Scientist: The target is elongation factor Tu from Actinomycetes: MGFFRKSEARDAPASKPGTPFTFRVDDMFTITGRGRVFTGVVESGEVVIGTSAALVLDDRVLPGRVARIEARRRKSQTLRSGETGGVFLDGITTEDLPLRHSDGDMRVDVTALKGALIRSSD

The starting antibody Fv, numbered sequentially along each chain, is: VH: EVKLVESGGGLVQPGGSRKLSCAASGFTFDDYYMAWVRQAPGKGPEWVAFIPWDDDDTYYADTVTGRFTISRENAKNTLYLEMSSLRSEDTAMYYCARGMREGWYSGGLDYWGQGTSVTVSS VL: DVVMTQTPLSLPVSLGDQASISCRSSQSLVNDDGNTNLHWYLQKPGQSPKLLIYKASNRFSGVPDRFSGSGSGTDFTLKISRVEAEDLGVYFCSQSIQLPITFGGGTKLEIK

The two are predicted to dock like this:
């Protein structure tokens, strides 16, 4: 994966309208060839591809950028308030996330991600 | 009934080119990742490429990168593999296969065609 | 690349026997999300591969219940409780945890 090269995407200019958004994370999946998707629901505003956004956890705030959105089995440019879907964030590595050791492997602690927020940061 | 039918194989000289086709029916083609997998005589399968439901995000094995191009025409329910600069080690049966989808999970190849043979020989 | 190693290479059986086929991966196939990215295929003579088991233990549609998959991490087993003639052929395991997707070298199930 191109984790290290994508960590620099934080400085990219925002391409979204001025509307703030909040997306609540219910779960996380890793899709081969695509990477991590945070699944959940938009609580307010509208998620737009290219938007600077942060993953807000209990103990840290991780800056990122909305790289991809999927809804109803399709790539989408946006996800509106009340809609469920998946949000892919650039700029966040596995080591940035809450981790759990399991039999010598480092894995994301998905339970710790439930209820986290992805918020517009501009 | 899901059906995948490959065509376009045959005998080709080293350095030559071929375009394989795969006609799909029995499912909503636009909803699925599609793949090419090849199998040399007496060997196990080797993944070659896959393409999601649009052609923006193509993926290739290192052994074919820069020489092969996967594409699809969703309006025609057809998957393609353009092969150039062919080598003797490209000799194989070429299968069209459908990527499994189960909710947010993506992995495995649930239906395969019967294959089309490509032989690269002087 | 993830290396998939199958044993045995050849498994001679009598009809009605139980059969077990082993697959080992060079790294864990359990993703961060808890899914196990290990799949089993059967290739009968003259045919293309067909999916039998996905995510280590789930039977694909139409697969008889005499087929079962088990295992965790790097060590996986496909079991056939009573071998029938239609089960003969070459079995492959495959991983989809990362690119390139890779397959084992195969196990040929054949009559003694």
């Amino acid at each position: 994966m191109g984790f290290f090269r994508k960590s620099e995407a934080r400085d990219a200019p925002a391409s979204k309208p001025g509307t703030p958004f909040t997306f609540r994370v219910d779960d996380m999946f890793t899709i081969t060839g695509r990477g991590r998707v945070f699944t959940g629901v938009v609580e307010s505003g509208e998620v737009v591809i290219g938007t600077s956004a942060a993953l807000v956890l209990d103990d840290r705030v991780l800056p990122g950028r909305v790289a991809r959105i999927e809804a109803r089995r399709r790539k989408s440019q946006t996800l509106r308030s009340g809609e469920t879907g998946g949000v892919f964030l650039d700029g966040i590595t596995t080591e940035d996330l809450p981790l759990r050791h399991s039999d010598g492997d480092m894995r994301v602690d998905v339970t710790a991600l439930k209820g986290a927020l992805i918020r517009s940061s501009d | 009934e899901v059906k995948l039918v490959e065509s376009g194989g045959g005998l080709v000289q080293p350095g030559g080119s071929r375009k394989l086709s795969c006609a799909a029916s029995g499912f909503t083609f636009d909803d699925y990742y599609m793949a090419w997998v090849r199998q040399a005589p007496g060997k196990g399968p080797e993944w070659v490429a896959f393409i999601p439901w649009d052609d923006d995000d193509t993926y290739y094995a290192d052994t074919v990168t820069g020489r092969f191009t996967i594409s699809r025409e969703n309006a025609k329910n057809t998957l393609y593999l353009e092969m150039s600069s062919l080598r003797s080690e490209d000799t194989a049966m070429y299968y069209c296969a459908r990527g499994m989808r189960e909710g947010w999970y993506s992995g495995g190849l649930d239906y395969w065609g019967q294959g089309t043979s490509v032989t690269v020989s002087s | 690349d993830v290396v998939m190693t199958q044993t045995p290479l050849s498994l001679p059986v009598s009809l009605g026997d139980q059969a077990s086929i082993s697959c080992r991966s060079s790294q864990s196939l359990v993703n961060d999300d808890g899914n196990t990215n290990l799949h089993w295929y059967l290739q009968k003579p003259g045919q293309s591969p067909k999916l039998l088991i996905y995510k280590a233990s789930n039977r694909f549609s139409g697969v008889p219940d005499r087929f079962s998959g088990s295992g965790s991490g790097t060590d996986f087993t496909l079991k056939i409780s009573r071998v029938e003639a239609e089960d003969l052929g070459v079995y492959f395991c495959s991983q989809s945890i990362q690119l390139p997707i890779t397959f084992g070298g195969g196990t040929k199930l054949e009559i003694k």

Colleague: Every structure is computed, and each effect comes from assessing that modelled interface rather than from measurement.

Scientist: What do heavy p.Asp30Gln and p.Trp104Ser do?

Colleague: The pair is predicted to impair binding. Heavy Trp104, in CDR-H3, covers a patch of target strands comprising Phe29, Val37, Thr39, Glu70, Gly85 and Gly86, whereas serine only grazes Phe29. Heavy Gln30 gains a hydrogen bond to target Arg74, but the lost packing probably outweighs it.

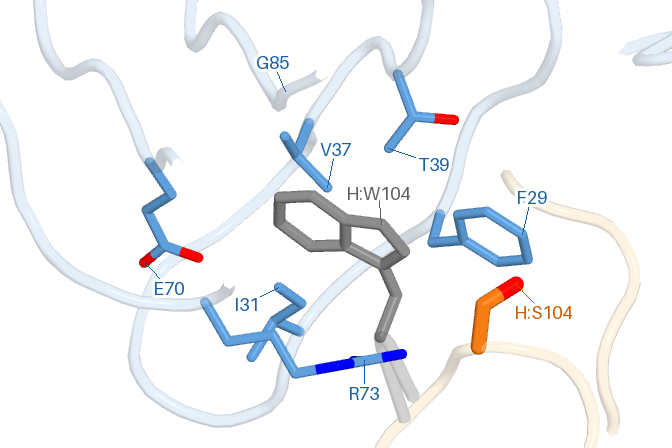
Heavy p.Trp104Ser near target Phe29, Val37 and Thr39, with the old side chain gray, the new one orange and target residues blue. Only one of the repeated predictions is pictured each time, with dashes for its possible hydrogen bonds; some don't hold up in repeat predictions, and the text doesn't count them.

Scientist: Back on the starting design, what about light p.Asp32Lys?

Colleague: It is predicted to impair binding severely. Light Asp32, in CDR-L1, rests against target Val108; with lysine, no reliable pose emerges. A positive charge may be unwelcome so near target Arg36.

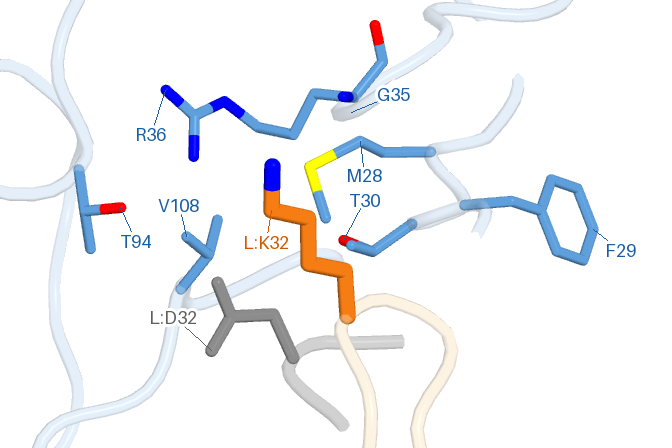
Light p.Asp32Lys, laid onto the parent's pose, near target Thr30, Arg36 and Val108.

Scientist: And heavy p.Arg101Tyr with light p.Ser28Asn?

Colleague: Predicted binding is essentially unchanged. Heavy Arg101 lies against target Arg73, positive beside positive; tyrosine keeps the packing and adds a hydrogen bond. Light Asn28 hydrogen-bonds to target Asp105, which serine only brushed. These apparent gains leave the outcome unexplained, and neither mutation is kept.

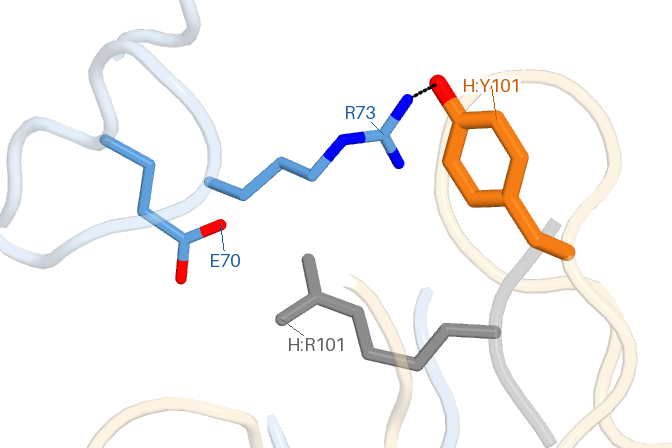
Heavy p.Arg101Tyr beside target Glu70 and Arg73.

Scientist: What happens with heavy p.Thr58Ile?

Colleague: This is predicted to improve binding, and the variant becomes the parent. Neither side chain at this CDR-H2 position makes steady target contact. Elsewhere, heavy Asp30 gains a salt bridge to target Arg74 and heavy Asp31 packs against Arg73, while heavy Tyr33 and Asp57 lose links to target Arg34 and Arg68, respectively. The effect may be indirect; the contacts don't settle it.

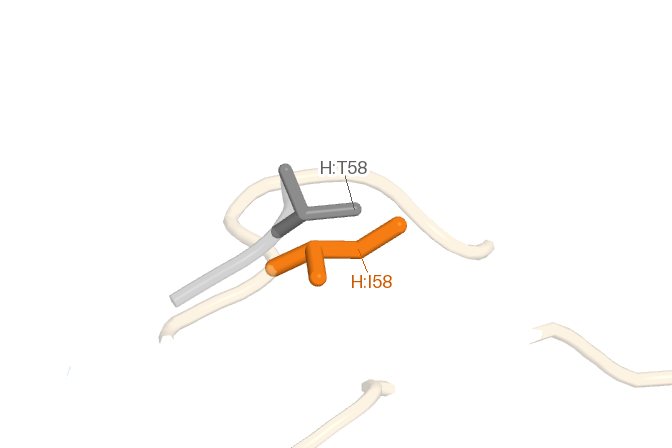
Heavy p.Thr58Ile, with no target residue close enough to draw.

Scientist: How do heavy p.Asp54Ser and p.Tyr59Leu compare with that parent?

Colleague: Together they are predicted to impair binding. Heavy Asp54 forms salt bridges with target Arg34 and Arg68, and heavy Tyr59 lies against target Gly33, hydrogen-bonding to its backbone. Neither replacement holds a steady contact. Either loss could matter, even though heavy Asp57 regains its bridge to Arg68.

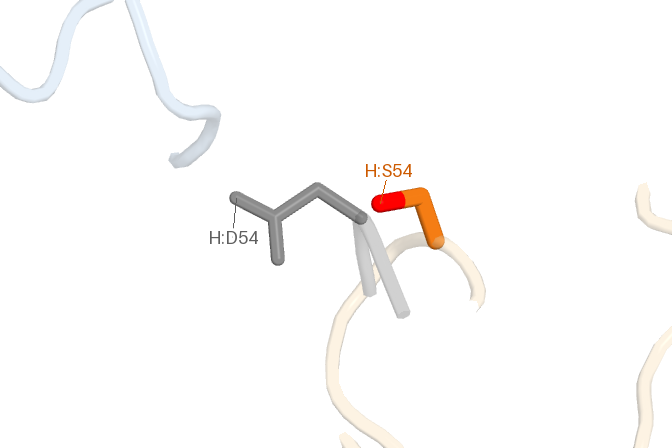
Heavy p.Asp54Ser, with the parent laid onto the new pose and no target residue close enough to draw.

Scientist: What about light p.Gly34Met and p.Ser96Thr?

Colleague: They leave predicted binding about level, so the parent stays. Light Met34 reaches target Arg100, where glycine only skimmed Arg107. Light Thr96 preserves serine's hydrogen bond to target Thr32, as one might expect of a bond made by the binder's backbone.

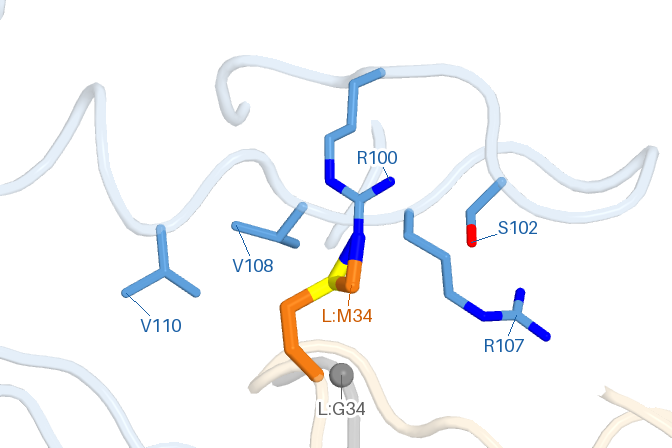
Light p.Gly34Met near target Arg100, Arg107 and Val108.

Scientist: And light p.Asn37Asp with p.Gln98Glu?

Colleague: That combination is predicted to impair binding sharply. Light position 37 has no steady target contact either way, and Glu98 loses glutamine's faint touch on target Thr32. Light Asp32 also loses a hydrogen bond to target Thr30. That hardly explains so large a drop, though two added negative charges might unsettle the loops.

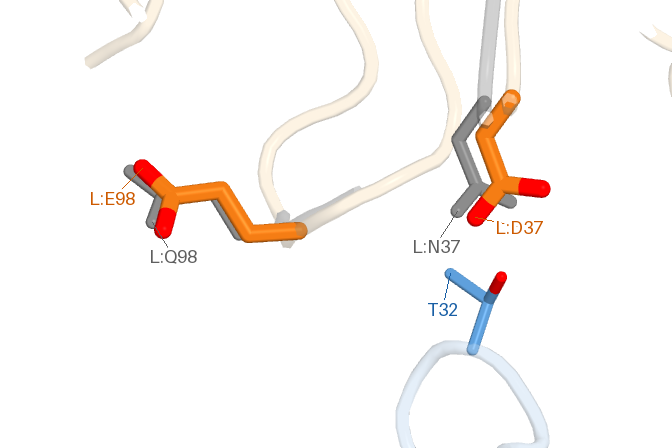
Light p.Asn37Asp and p.Gln98Glu, shown with target Thr32.

Scientist: What comes of light p.Asp32Glu and p.Leu99Phe?

Colleague: The pair is predicted to improve binding, and both enter the parent. Light Asp32 by now has a salt bridge to target Arg36, hydrogen bonds to Thr30 and Thr94, and packing and backbone pairing with Val108. The longer glutamate retains all this and adds packing against Met28 and Thr30. In CDR-L3, Phe99 extends leucine's contact with target Thr32 to Gly33. Either could be responsible.

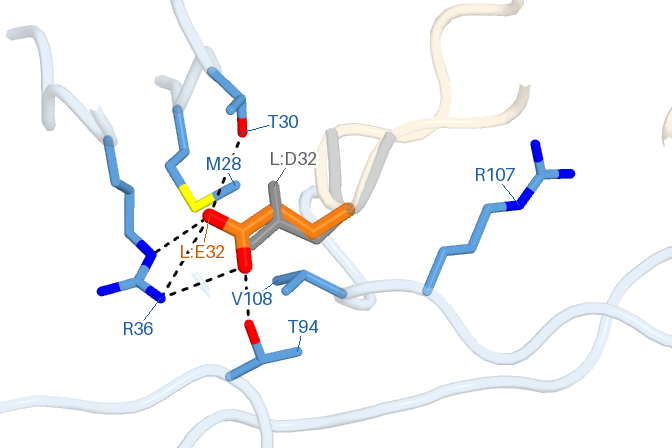
Light p.Asp32Glu among target Met28, Thr30, Arg36, Thr94 and Val108.

Scientist: How about heavy p.Asp57Glu with p.Arg101Tyr?

Colleague: Here the mutations are predicted to impair binding. Heavy Glu57 keeps aspartate's salt bridge to target Arg34 and adds one to Arg68, while heavy Tyr101 packs against target Arg73 without the like charge. Both look favorable locally. Light Ser28 and Glu32 lose hydrogen bonds to target Asp105 and Thr30, respectively, but the cause remains unclear.

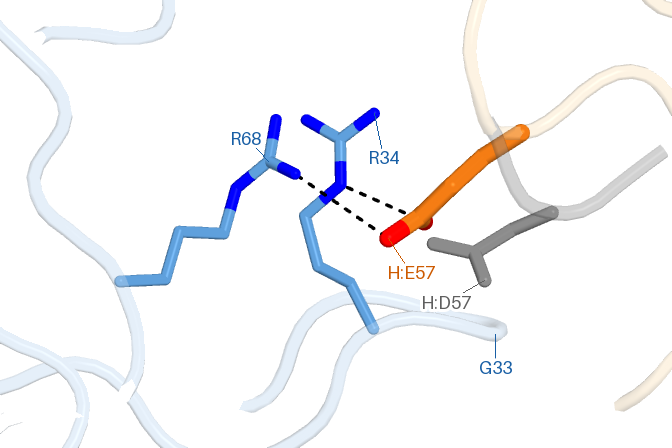
Heavy p.Asp57Glu near target Gly33, Arg34 and Arg68.

Scientist: What does light p.Glu32Thr do alone?

Colleague: It is predicted to impair binding. Threonine keeps the hydrogen bond to target Thr30 and the backbone pairing with Val108, but gives up the Arg36 salt bridge, the Thr94 hydrogen bond and much of the packing. Taken with the lysine and aspartate variants, this suggests the site prefers a negative charge.

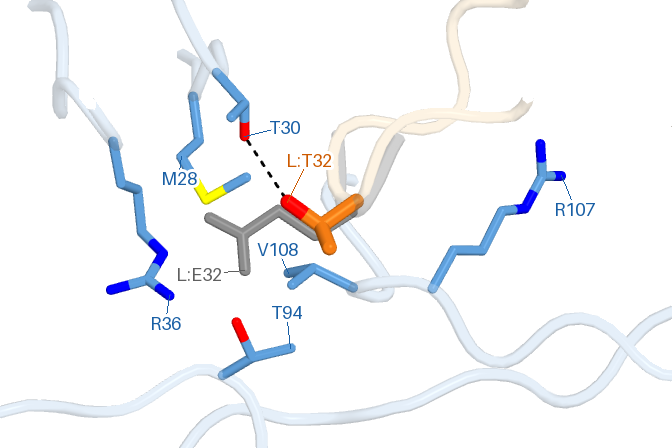
Light p.Glu32Thr among target Thr30, Arg36, Thr94 and Val108.

Scientist: And heavy p.Tyr33Thr?

Colleague: This mutation is predicted to impair binding too. The parent's tyrosine, in CDR-H1, leans on target Ile31, and threonine seems too short to reach. The salt bridge from heavy Asp30 to target Arg74 also disappears.

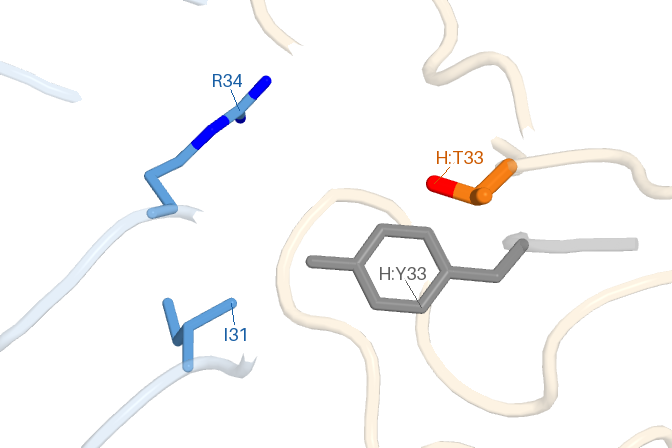
Heavy p.Tyr33Thr near target Ile31 and Arg34.

Scientist: What if heavy p.Tyr33Phe comes with p.Arg101Ser?

Colleague: They are predicted to impair binding, and the pose shifts. Heavy Phe33 leaves target Ile31 and only grazes Arg34. Heavy Ser101 removes the like charge beside target Arg73, but also the packing against it. The missing tyrosine hydroxyl or the smaller residue at 101 could be the cause.

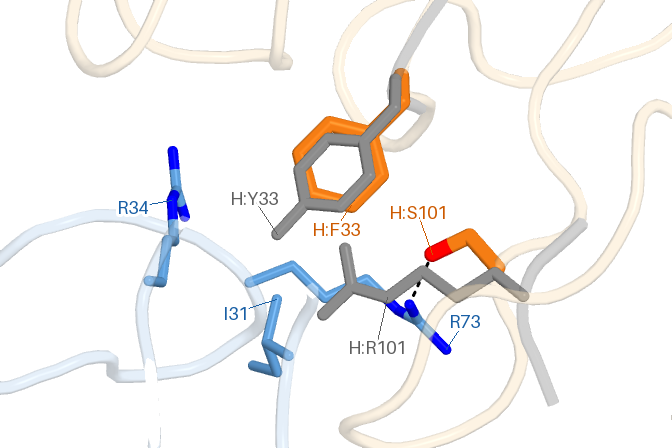
Heavy p.Tyr33Phe and p.Arg101Ser near target Ile31, Arg34 and Arg73.

Scientist: How do heavy p.Arg101Tyr and p.Ser106Gln fare?

Colleague: These are predicted to improve binding, giving a new parent. Heavy Tyr101 stays against target Arg73 without the repulsion, and heavy Gln106 reaches target Ile31, where serine had no steady contact. Heavy Asp31 gains a backbone hydrogen bond to Arg73, while heavy Asp30 lets go of Arg74. The earlier pairs containing Tyr101 brought no gain, so Gln106 may matter, but neither mutation is tested alone.

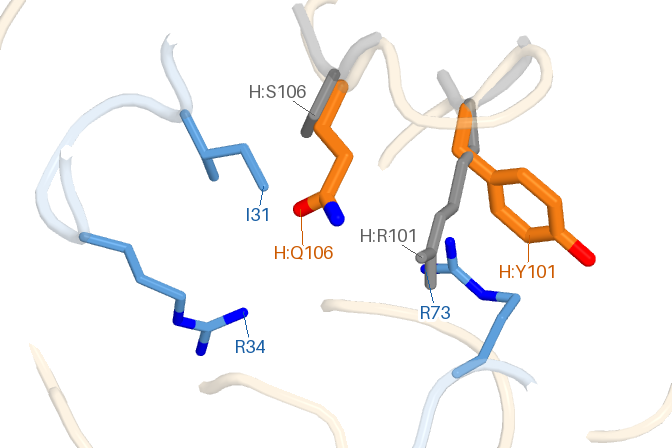
Heavy p.Arg101Tyr and p.Ser106Gln near target Ile31, Arg34 and Arg73.

Scientist: What is the effect of heavy p.Trp104Gln?

Colleague: It is predicted to impair binding greatly. Glutamine touches target Phe29 and Ile31 but abandons the rest of tryptophan's patch, and hydrogen bonds to target Thr30, Thr32 and Arg73 vanish elsewhere. Target Gly85 and Gly86 lack side chains, probably leaving a surface that a broad ring covers better than glutamine or serine can.

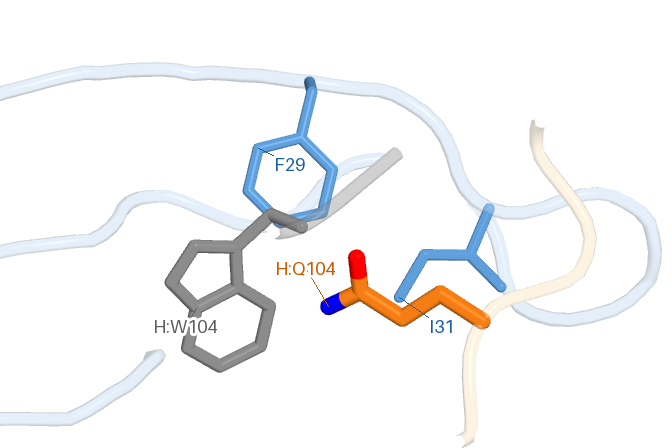
Heavy p.Trp104Gln, with the parent laid onto the new pose, near target Phe29 and Ile31.

Scientist: And heavy p.Tyr33Phe with p.Tyr105Asp?

Colleague: The two are predicted to impair binding, so the parent stands. Here heavy Tyr33 hydrogen-bonds to target Arg34, which phenylalanine cannot do without the hydroxyl. Heavy Asp105 meets target Phe29 more closely than tyrosine did, but puts a charge against a hydrophobic ring. Either change could contribute.

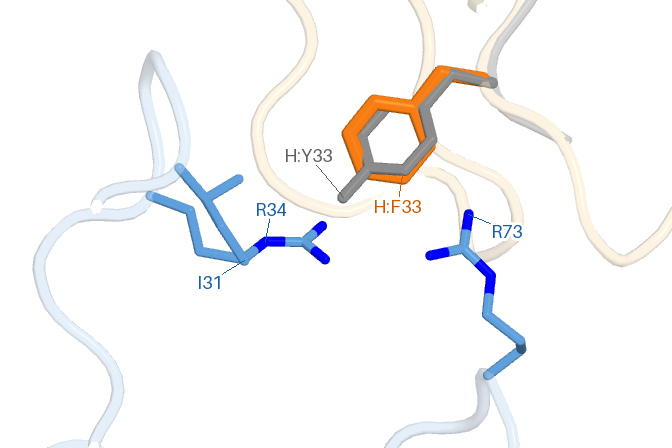
Heavy p.Tyr33Phe near target Ile31, Arg34 and Arg73.

Scientist: Which design is best overall?

Colleague: The one carrying heavy p.Thr58Ile, p.Arg101Tyr and p.Ser106Gln with light p.Asp32Glu and p.Leu99Phe. It is predicted to bind far better than the start, with a confidently modelled interface.

Its sequence is: VH: EVKLVESGGGLVQPGGSRKLSCAASGFTFDDYYMAWVRQAPGKGPEWVAFIPWDDDDIYYADTVTGRFTISRENAKNTLYLEMSSLRSEDTAMYYCARGMYEGWYQGGLDYWGQGTSVTVSS VL: DVVMTQTPLSLPVSLGDQASISCRSSQSLVNEDGNTNLHWYLQKPGQSPKLLIYKASNRFSGVPDRFSGSGSGTDFTLKISRVEAEDLGVYFCSQSIQFPITFGGGTKLEIK

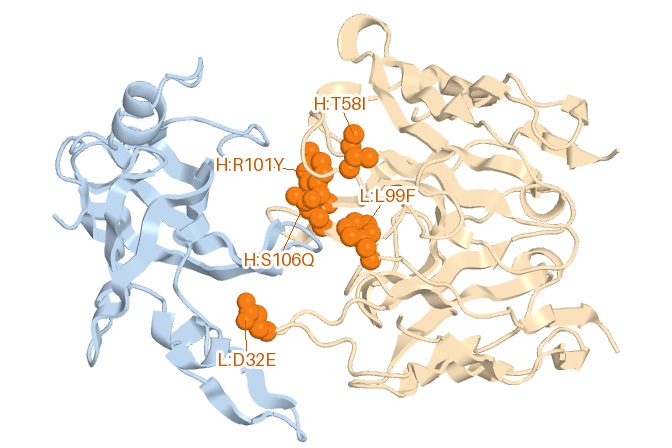
The final complex, with the target pale blue, the binder pale orange and side chains that differ from the start as orange spheres.

Scientist: So what does this target want from a binder?

Colleague: The predictions favor tryptophan at heavy 104, over the patch around target Phe29 and Val37, and an acid at light 32, facing target Arg36. Heavy aspartates at 31, 56 and 57 meet the target's positive Arg74, Arg68, Lys75 and Arg34. Tyrosine suits heavy 33 and apparently 59, offering both a ring and a hydroxyl.

With less certainty, since they arrive in pairs, the predictions favor heavy Tyr101 against target Arg73, heavy Gln106 against Ile31, and light Phe99 over Thr32 and Gly33. Heavy Ile58 is favored without steady target contact.

They argue against shrinking heavy Trp104 or Tyr33, placing lysine or threonine at light 32, removing heavy Asp54 and Tyr59 together, or making light 37 and 98 both acidic. Even beside this arginine-rich surface, an extra salt bridge or negative charge does not guarantee better predicted binding.